Mutating a helical minibinder against a Shewanella single-strand DNA-binding protein

The target was a single-strand DNA-binding protein from Shewanella, or possibly one domain of it. The site lay across its beta strands and neighboring loops, where two tryptophans sat among polar and charged side chains.

Target sequence: MYRGTITLEGNIGQAPAITFLEGNERSRGEKRPILKLNVKYDRLVNGPNNEGLIDKGGVWIAVDYWKKDGPALAQLLQKGMRILVIGEPRAEPWENDQGVMEPGFCITAESISILPRRIASITLEEKAPYQPHAAQVPYQDDSSYEPRY

Starting binder, 83 residues: RERIERIADRIVARLDGLLARLERRRGPEAVERLRARYRENFIESLEEFVDDNGDDPRQLAQMGHNFYRDTRDEIRGELAADR

Here is the predicted structure of the unmutated complex.
Amino acid sequence: MYRGTITLEGNIGQAPAITFLEGNERSRGEKRPILKLNVKYDRLVNGPNNEGLIDKGGVWIAVDYWKKDGPALAQLLQKGMRILVIGEPRAEPWENDQGVMEPGFCITAESISILPRRIASITLEEKAPYQPHAAQVPYQDDSSYEPRY
Amino acid sequence: RERIERIADRIVARLDGLLARLERRRGPEAVERLRARYRENFIESLEEFVDDNGDDPRQLAQMGHNFYRDTRDEIRGELAADR
């Protein structure tokens, strides 16, 4: 059942933070991780006189991610990465630089996807380590016997 | 910018009610140290933001609000630990 959904693409503005809240009845008393991000939403348009692209957006959106893989995702996300966020907007009034309350929103993210900009390389973990010691433990003994025969 | 310290002080002031409630769990000395640590963290984060993005007053206020809400949620989570 949808209550409302926004899709937003933007860049992470500071190192991701992970916070653990104490459990409640919905979590059966277990602590709940929250991945917290600040994402710059930009809107690039062509500049005048062939000046290239300019940013007419410049809005910083707070993003909360409550899923259990949040801690793992926090280890992968870095400041400057471009991500796609899909989630529910929530009202978030804020005080501007003149002391006036303005409307705004934050996002409770259902999903966060990494876009590959500025990523030089990605290394995946090995799948299903069924041969843990033979495949993963480096031999340091001369028992690493190689047939010469 | 001179505005960064004012923003950090406003954030800490907005947290005063929550920090006062936290005193029951941590004691007044620990909360005083935590308040000072939050203030320094806000200043450092806002300075980093200015280094990366410039010193636009409106964007700086918006980021200050986001830092406030992140810290507010952290403290609320600790307070809710008693269920």

All structures and all gains or losses in binding described here were computed, and none was checked by experiment.

At the start, the binder's third helix ran past target W94, W60, N38 and K36, while its second helix reached target W60 and K79. Each step introduced mutations into the baseline, the best design so far, and they were carried forward only if they improved on it.

1. The first step made Q59E and M63F in helix 3, and computed binding went up. Binder E59 kept the glutamine's hydrogen bond and packing with target W60. The phenylalanine lay against target N38 and W60, as the methionine had, and also reached Q14. Nearby, binder N66 gained contact with target A62, and binder D70 hydrogen-bonded to target Q14. The broad ring may have covered this patch better, although neither mutation was tested alone. Both entered the baseline.

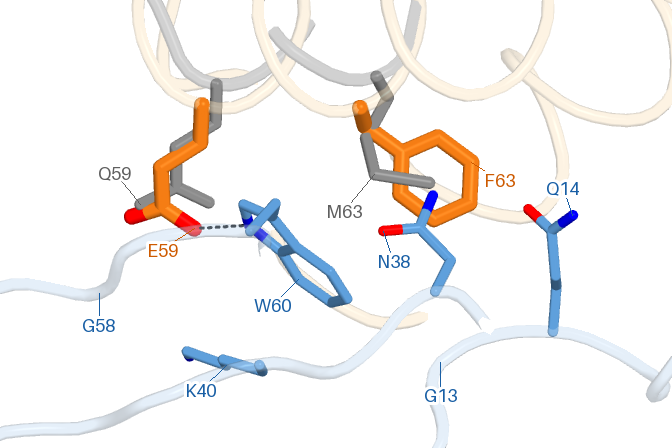
M63F and Q59E near target Q14, N38, K40 and W60, with old side chains gray, new ones orange and target residues blue. In every panel, a dashed line is a polar contact in that particular model; the text goes by what most predictions agree on, which may be fewer bonds.

2. I7L in helix 1, with F67L and E78R in helix 3, outperformed the baseline in silico. Binder positions 7 and 78 had no lasting target contact before or after, and L67 only grazed target Q14, where the phenylalanine had packed. Binder E59 gained a salt bridge to target K40, while binder D70 lost its bond to Q14. The benefit may have been indirect, through a small change in how the helix sat. All three mutations joined the baseline.

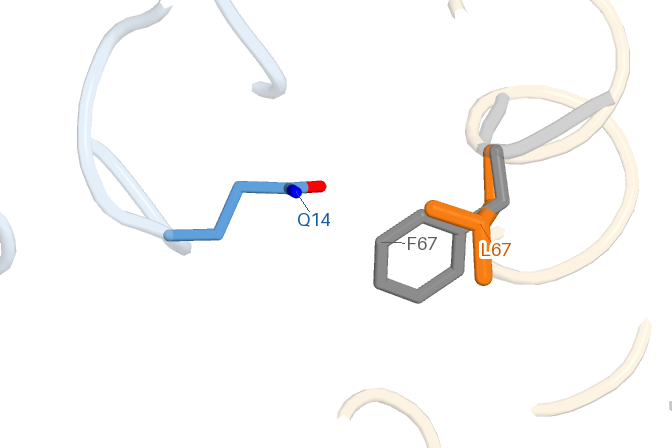
F67L beside target Q14.

3. With A61V, R69Q and D73E in helix 3, computed binding went down sharply. The valine added contact with target W94, but Q69 lost the arginine's salt bridges to target D64 and E92 and its packing on A62. Binder position 73 switched its salt bridge from target K36 to R90. Removing a positive charge between two acids was a plausible cost, even though binder R72 now paired with target E92.

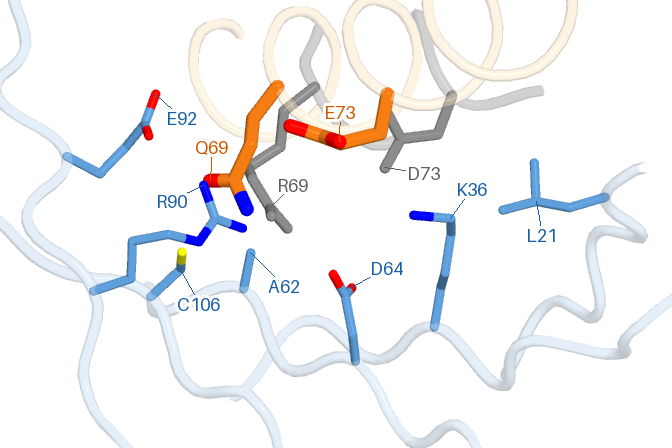
R69Q and D73E among target K36, D64, R90 and E92.

4. F63M and D82A were computed to be strongly unfavorable. The restored methionine still touched target Q14 and N38 but missed W60, and binder E59 lost its hydrogen bond to the backbone of target G58. Since binder position 82 stayed clear of the target in either form, losing the ring seemed the likelier cause.

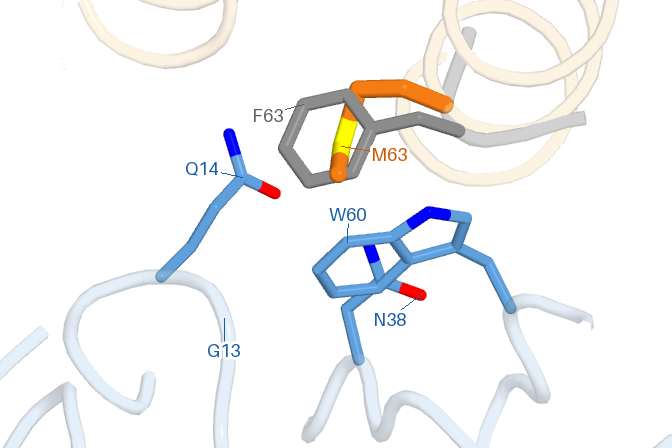
F63M with target Q14, N38 and W60.

5. D16S in helix 1, with D70N and E74D in helix 3, underperformed by a wide margin in silico. Neutral N70 still leaned on target K36 but could not form the salt bridge. Binder position 16 remained off the interface, and position 74 only brushed target T19 either way. Other binder residues lost contacts with target G58, V59 and the W60 backbone, so no single cause stood out.

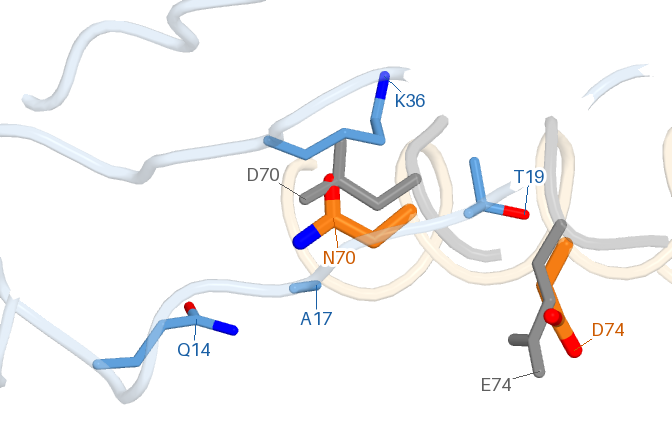
D70N and E74D near target T19 and K36.

6. When A61L was paired with D70N, computed binding went down. The leucine kept the alanine's contacts with target N96 and D97 and added W94, but binder P57 came away from D97. N70 again gave up the salt bridge to target K36. Either extra bulk or lost charge could have been responsible.

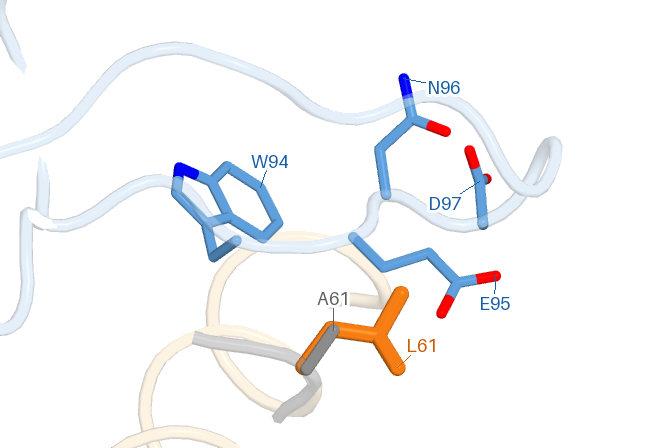
A61L beside target W94, N96 and D97.

7. D52L in helix 2 and F63L in helix 3 were computed to be highly unfavorable. L52 lost the salt bridge to target K79. L63 scarcely reached target Q14 and left N38 and W60, while binder N53 lost its packing and E59 its hydrogen bond with that tryptophan. Hydrophobicity alone apparently could not replace a charge pair and a flat ring.

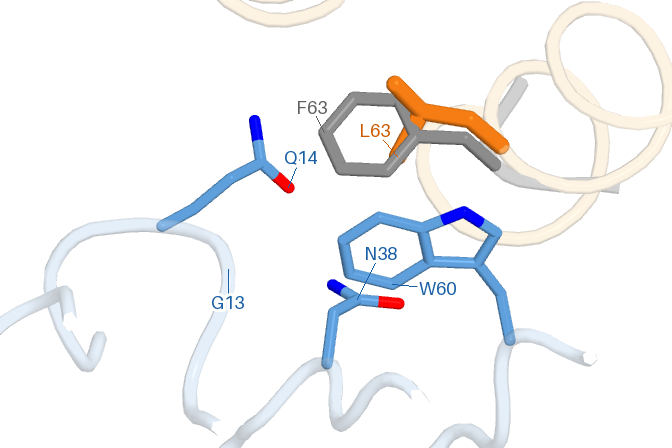
F63L with target Q14, N38 and W60.

8. A61L returned with A80E, near the end of helix 3, and computed binding went far down. L61 touched target N96 and D97, as the alanine had, and E80 added a backbone hydrogen bond to the existing contact with target E22. Binder E59 lost its salt bridge to target K40, and binder P57 again left target D97. That repeated loss suggested that leucine disturbed the fit against this loop, but the contacts did not explain the size of the drop.

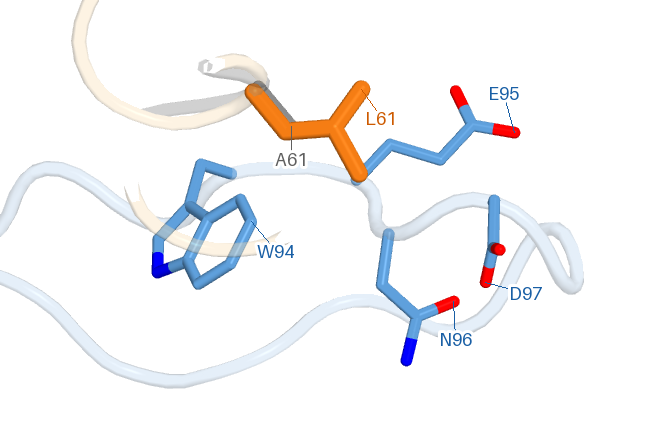
A61L alongside target W94, E95, N96 and D97.

9. The combination of E59D and A61R greatly underperformed in silico. Aspartate kept the charge and still rested on target W60, but lost the salt bridge to K40 and the hydrogen bonds to G58 and W60. Binder F63 also slipped off W60, while R61 added a bond to the backbone of target N96. Being one carbon shorter, the acid probably could not reach its partners, although the bulky arginine may have shared the blame.

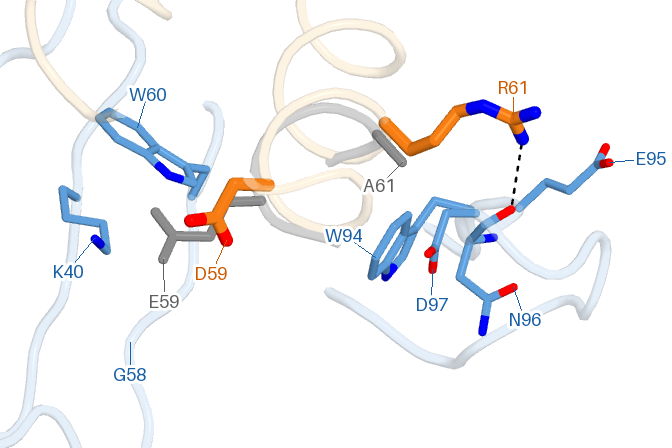
A61R and E59D near target K40, G58, W60, N96 and D97.

10. F63Q with D70N left computed binding about level. Glutamine exchanged the ring's packing for a hydrogen bond to target N38, N70 lacked the salt bridge to target K36, and contacts with target G58 and V59 fell away. Neither the ring nor that bridge was therefore indispensable, perhaps because a well-placed amide compensated. The baseline from step 2 stayed.

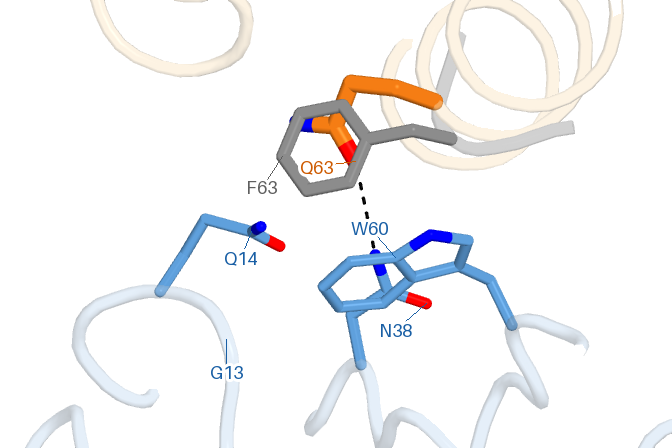
F63Q with target Q14, N38 and W60.

11. N53D in helix 2, with Q62S and G77D in helix 3, was computed to be very unfavorable. The binder could not be placed reliably, so its new contacts were unknown. In the baseline, binder N53 touched target W60, binder Q62 spanned target V59, W60 and W94 and bonded to the W60 backbone, and binder G77 skimmed target F20 and L21. Serine may have been too short for that central role, and the added acids were also suspects.

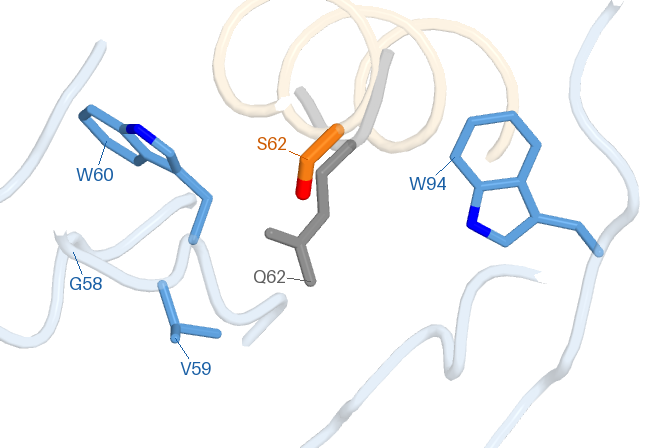
Q62S near target V59, W60 and W94.

12. R10K, N53W and H65N, one in each helix, roughly matched the baseline in silico. K10 preserved the salt bridge to target E95. W53 kept contact with target W60, added K40 and G13, and hydrogen-bonded to the G13 backbone. N65 retained the bond to target E92 and contact with W94, but no longer packed against E92. Binder E59 lost its bridge to K40. Gains and losses may have cancelled, and the mutations were not kept.

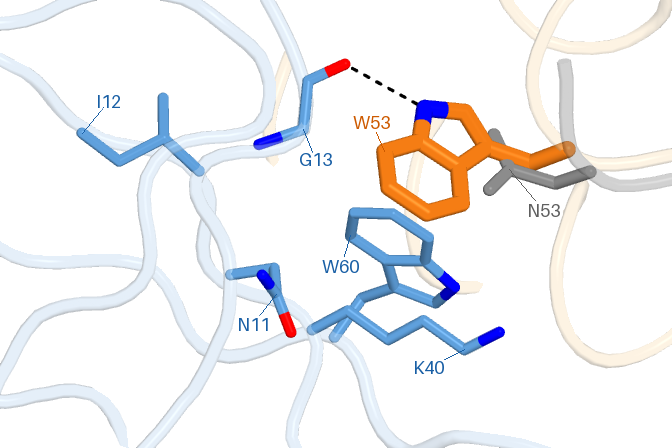
N53W among target G13, K40 and W60.

13. After E59Q, Q62L and H65V in helix 3, computed binding went down steeply. No trustworthy arrangement of the complex emerged. The original side chains had hydrogen-bonded to target G58, W60 and E92. Leucine and valine side chains cannot make such bonds, which suggested that the surroundings of the tryptophans needed polar partners as well as packing.

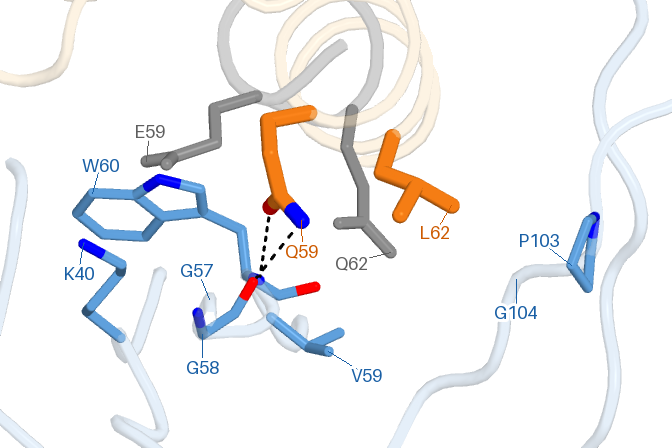
E59Q and Q62L near target K40, G58, V59 and W60.

14. A61H, F63Y and R69D underperformed heavily in silico, and the binder's position was too uncertain to read contacts from. Aspartate at binder position 69 would have faced target D64 and E92, the acids that arginine had bridged, making repulsion a reasonable guess. The larger side chains at binder positions 61 and 63 could not be judged separately.

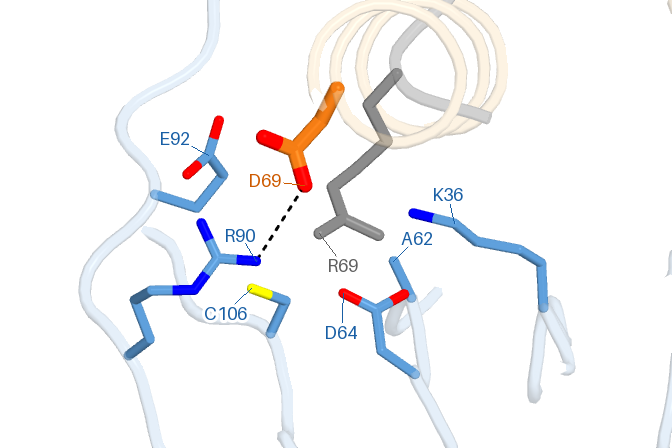
R69D among target K36, D64, R90 and E92.

15. E48Q in helix 2 and E59S in helix 3 were computed to be strongly unfavorable. Each removed a salt bridge, to target K79 and K40 respectively. Serine also lost the glutamate's hydrogen bonds and hardly met target W60, while binder F63 and N66 lost packing on target W60 and N38. Shortening position 59 may thus have loosened its neighbors too.

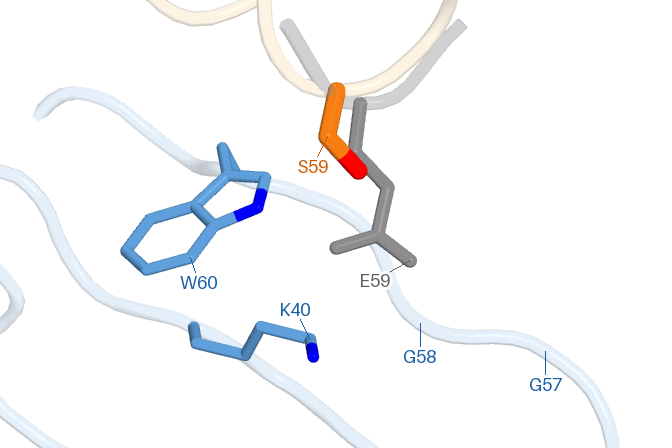
E59S beside target K40, G58 and W60.

16. With E59Q, F63M and I75V, computed binding went down a long way. Q59 still lay against target W60, but without the hydrogen bonds or the bridge to K40, and M63 touched only target Q14. Binder position 75 had no stable contact in either form. Undoing both mutations of step 1 was the probable cause, though an internal effect of the valine remained possible.

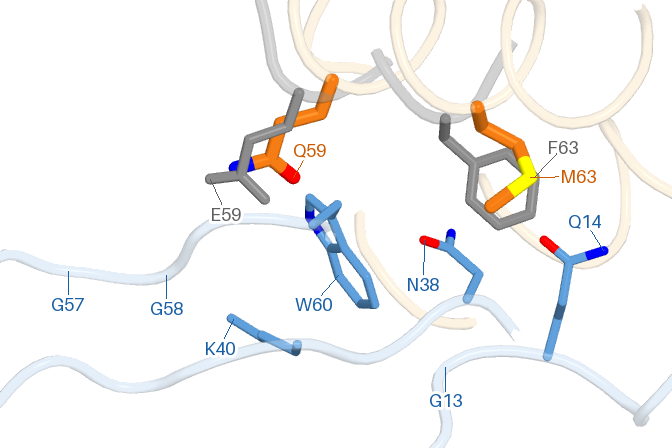
E59Q and F63M near target Q14, N38, K40 and W60.

17. E48D in helix 2, with N66L and D70Y in helix 3, underperformed badly in silico. The shorter D48 no longer reached target K79. L66 stayed against target N38 but lost contact with A62 and the hydrogen bonds to N38 and the W60 backbone. Y70 lay on target A17 and K36 without a salt bridge. Packing appeared a poor substitute for these polar interactions taken together.

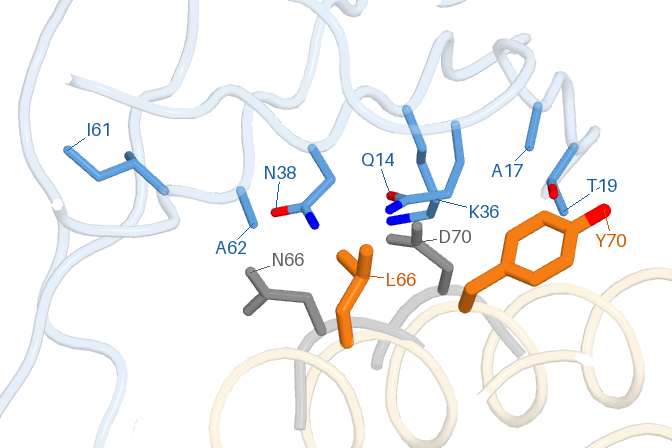
N66L and D70Y with target A17, K36, N38 and A62.

18. F63N and N66Q were computed to be very unfavorable. N63 replaced the ring's packing with a hydrogen bond to target Q14. The longer Q66 kept its packing but bonded to the backbone of target L37 instead of to N38 and W60. Compared with step 10, this suggested that an amide's exact reach mattered more than its polarity alone.

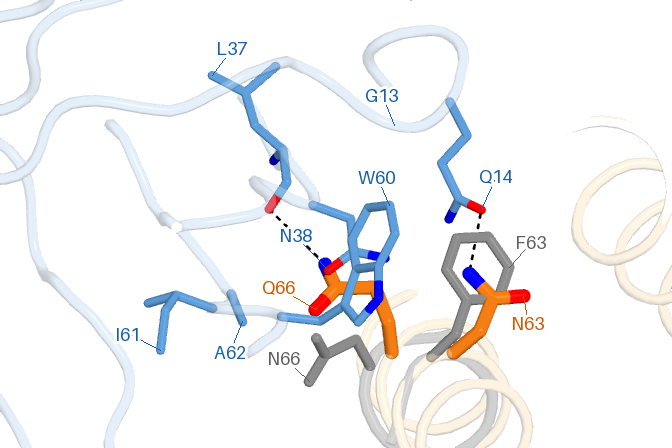
N66Q and F63N near target Q14, L37, N38 and W60.

19. N53D in helix 2, with R58A and G77S in helix 3, sent computed binding sharply down, leaving no dependable model of the complex. Binder R58 had lain on target W94 and paired with E102, roles that alanine was unlikely to fill. As in step 11, binder position 53 beside target W60 and the lightly engaged position 77 had also changed, so the cause remained unresolved.

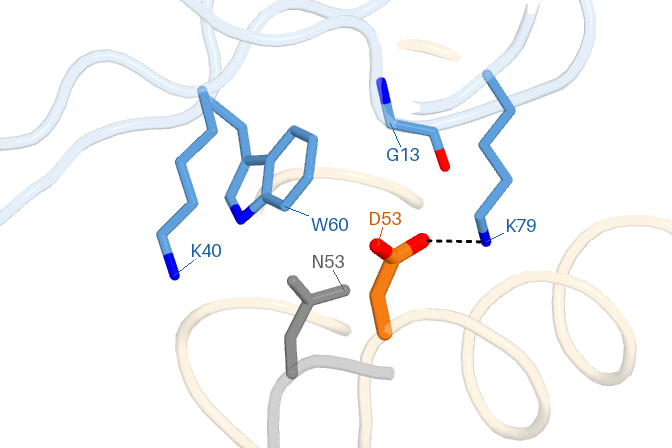
N53D among target G13, K40, W60 and K79.

The best design overall came from step 2. It carried I7L, Q59E, M63F, F67L and E78R, far outperformed the start in silico, and had a confidently predicted interface.

Final sequence: RERIERLADRIVARLDGLLARLERRRGPEAVERLRARYRENFIESLEEFVDDNGDDPRELAQFGHNLYRDTRDEIRGRLAADR

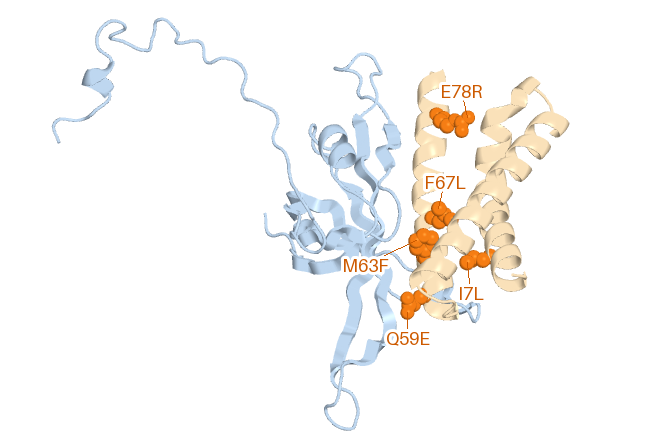
The whole final complex, with the target pale blue, the binder pale orange and side chains that differ from the start as orange spheres.

The predictions favored a third helix that combined packing with well-placed polar groups around target W60 and W94, although mutations always came in groups and individual roles were inferred. At the center, binder position 59 did best as glutamate, long enough to reach target K40, G58 and W60. Binder Q62 and N66 supplied amides for the W60 backbone. Position 63 suited phenylalanine against target Q14, N38 and W60, with glutamine a comparable alternative alongside D70N.

Around that center, the predictions favored a small alanine at binder position 61, a hydrogen-bonding residue at 65, and complementary charges: binder R58 for target E102, R69 for target D64 and E92, E48 and D52 for target K79, and D70 and D73 for target K36, though D70 was replaceable in one setting. They disfavored designs that shortened the acids at binder positions 48 or 59, enlarged 61, put methionine or leucine at 63, removed the arginines at 58 or 69, or exchanged the central hydrogen-bonding side chains for purely hydrophobic ones.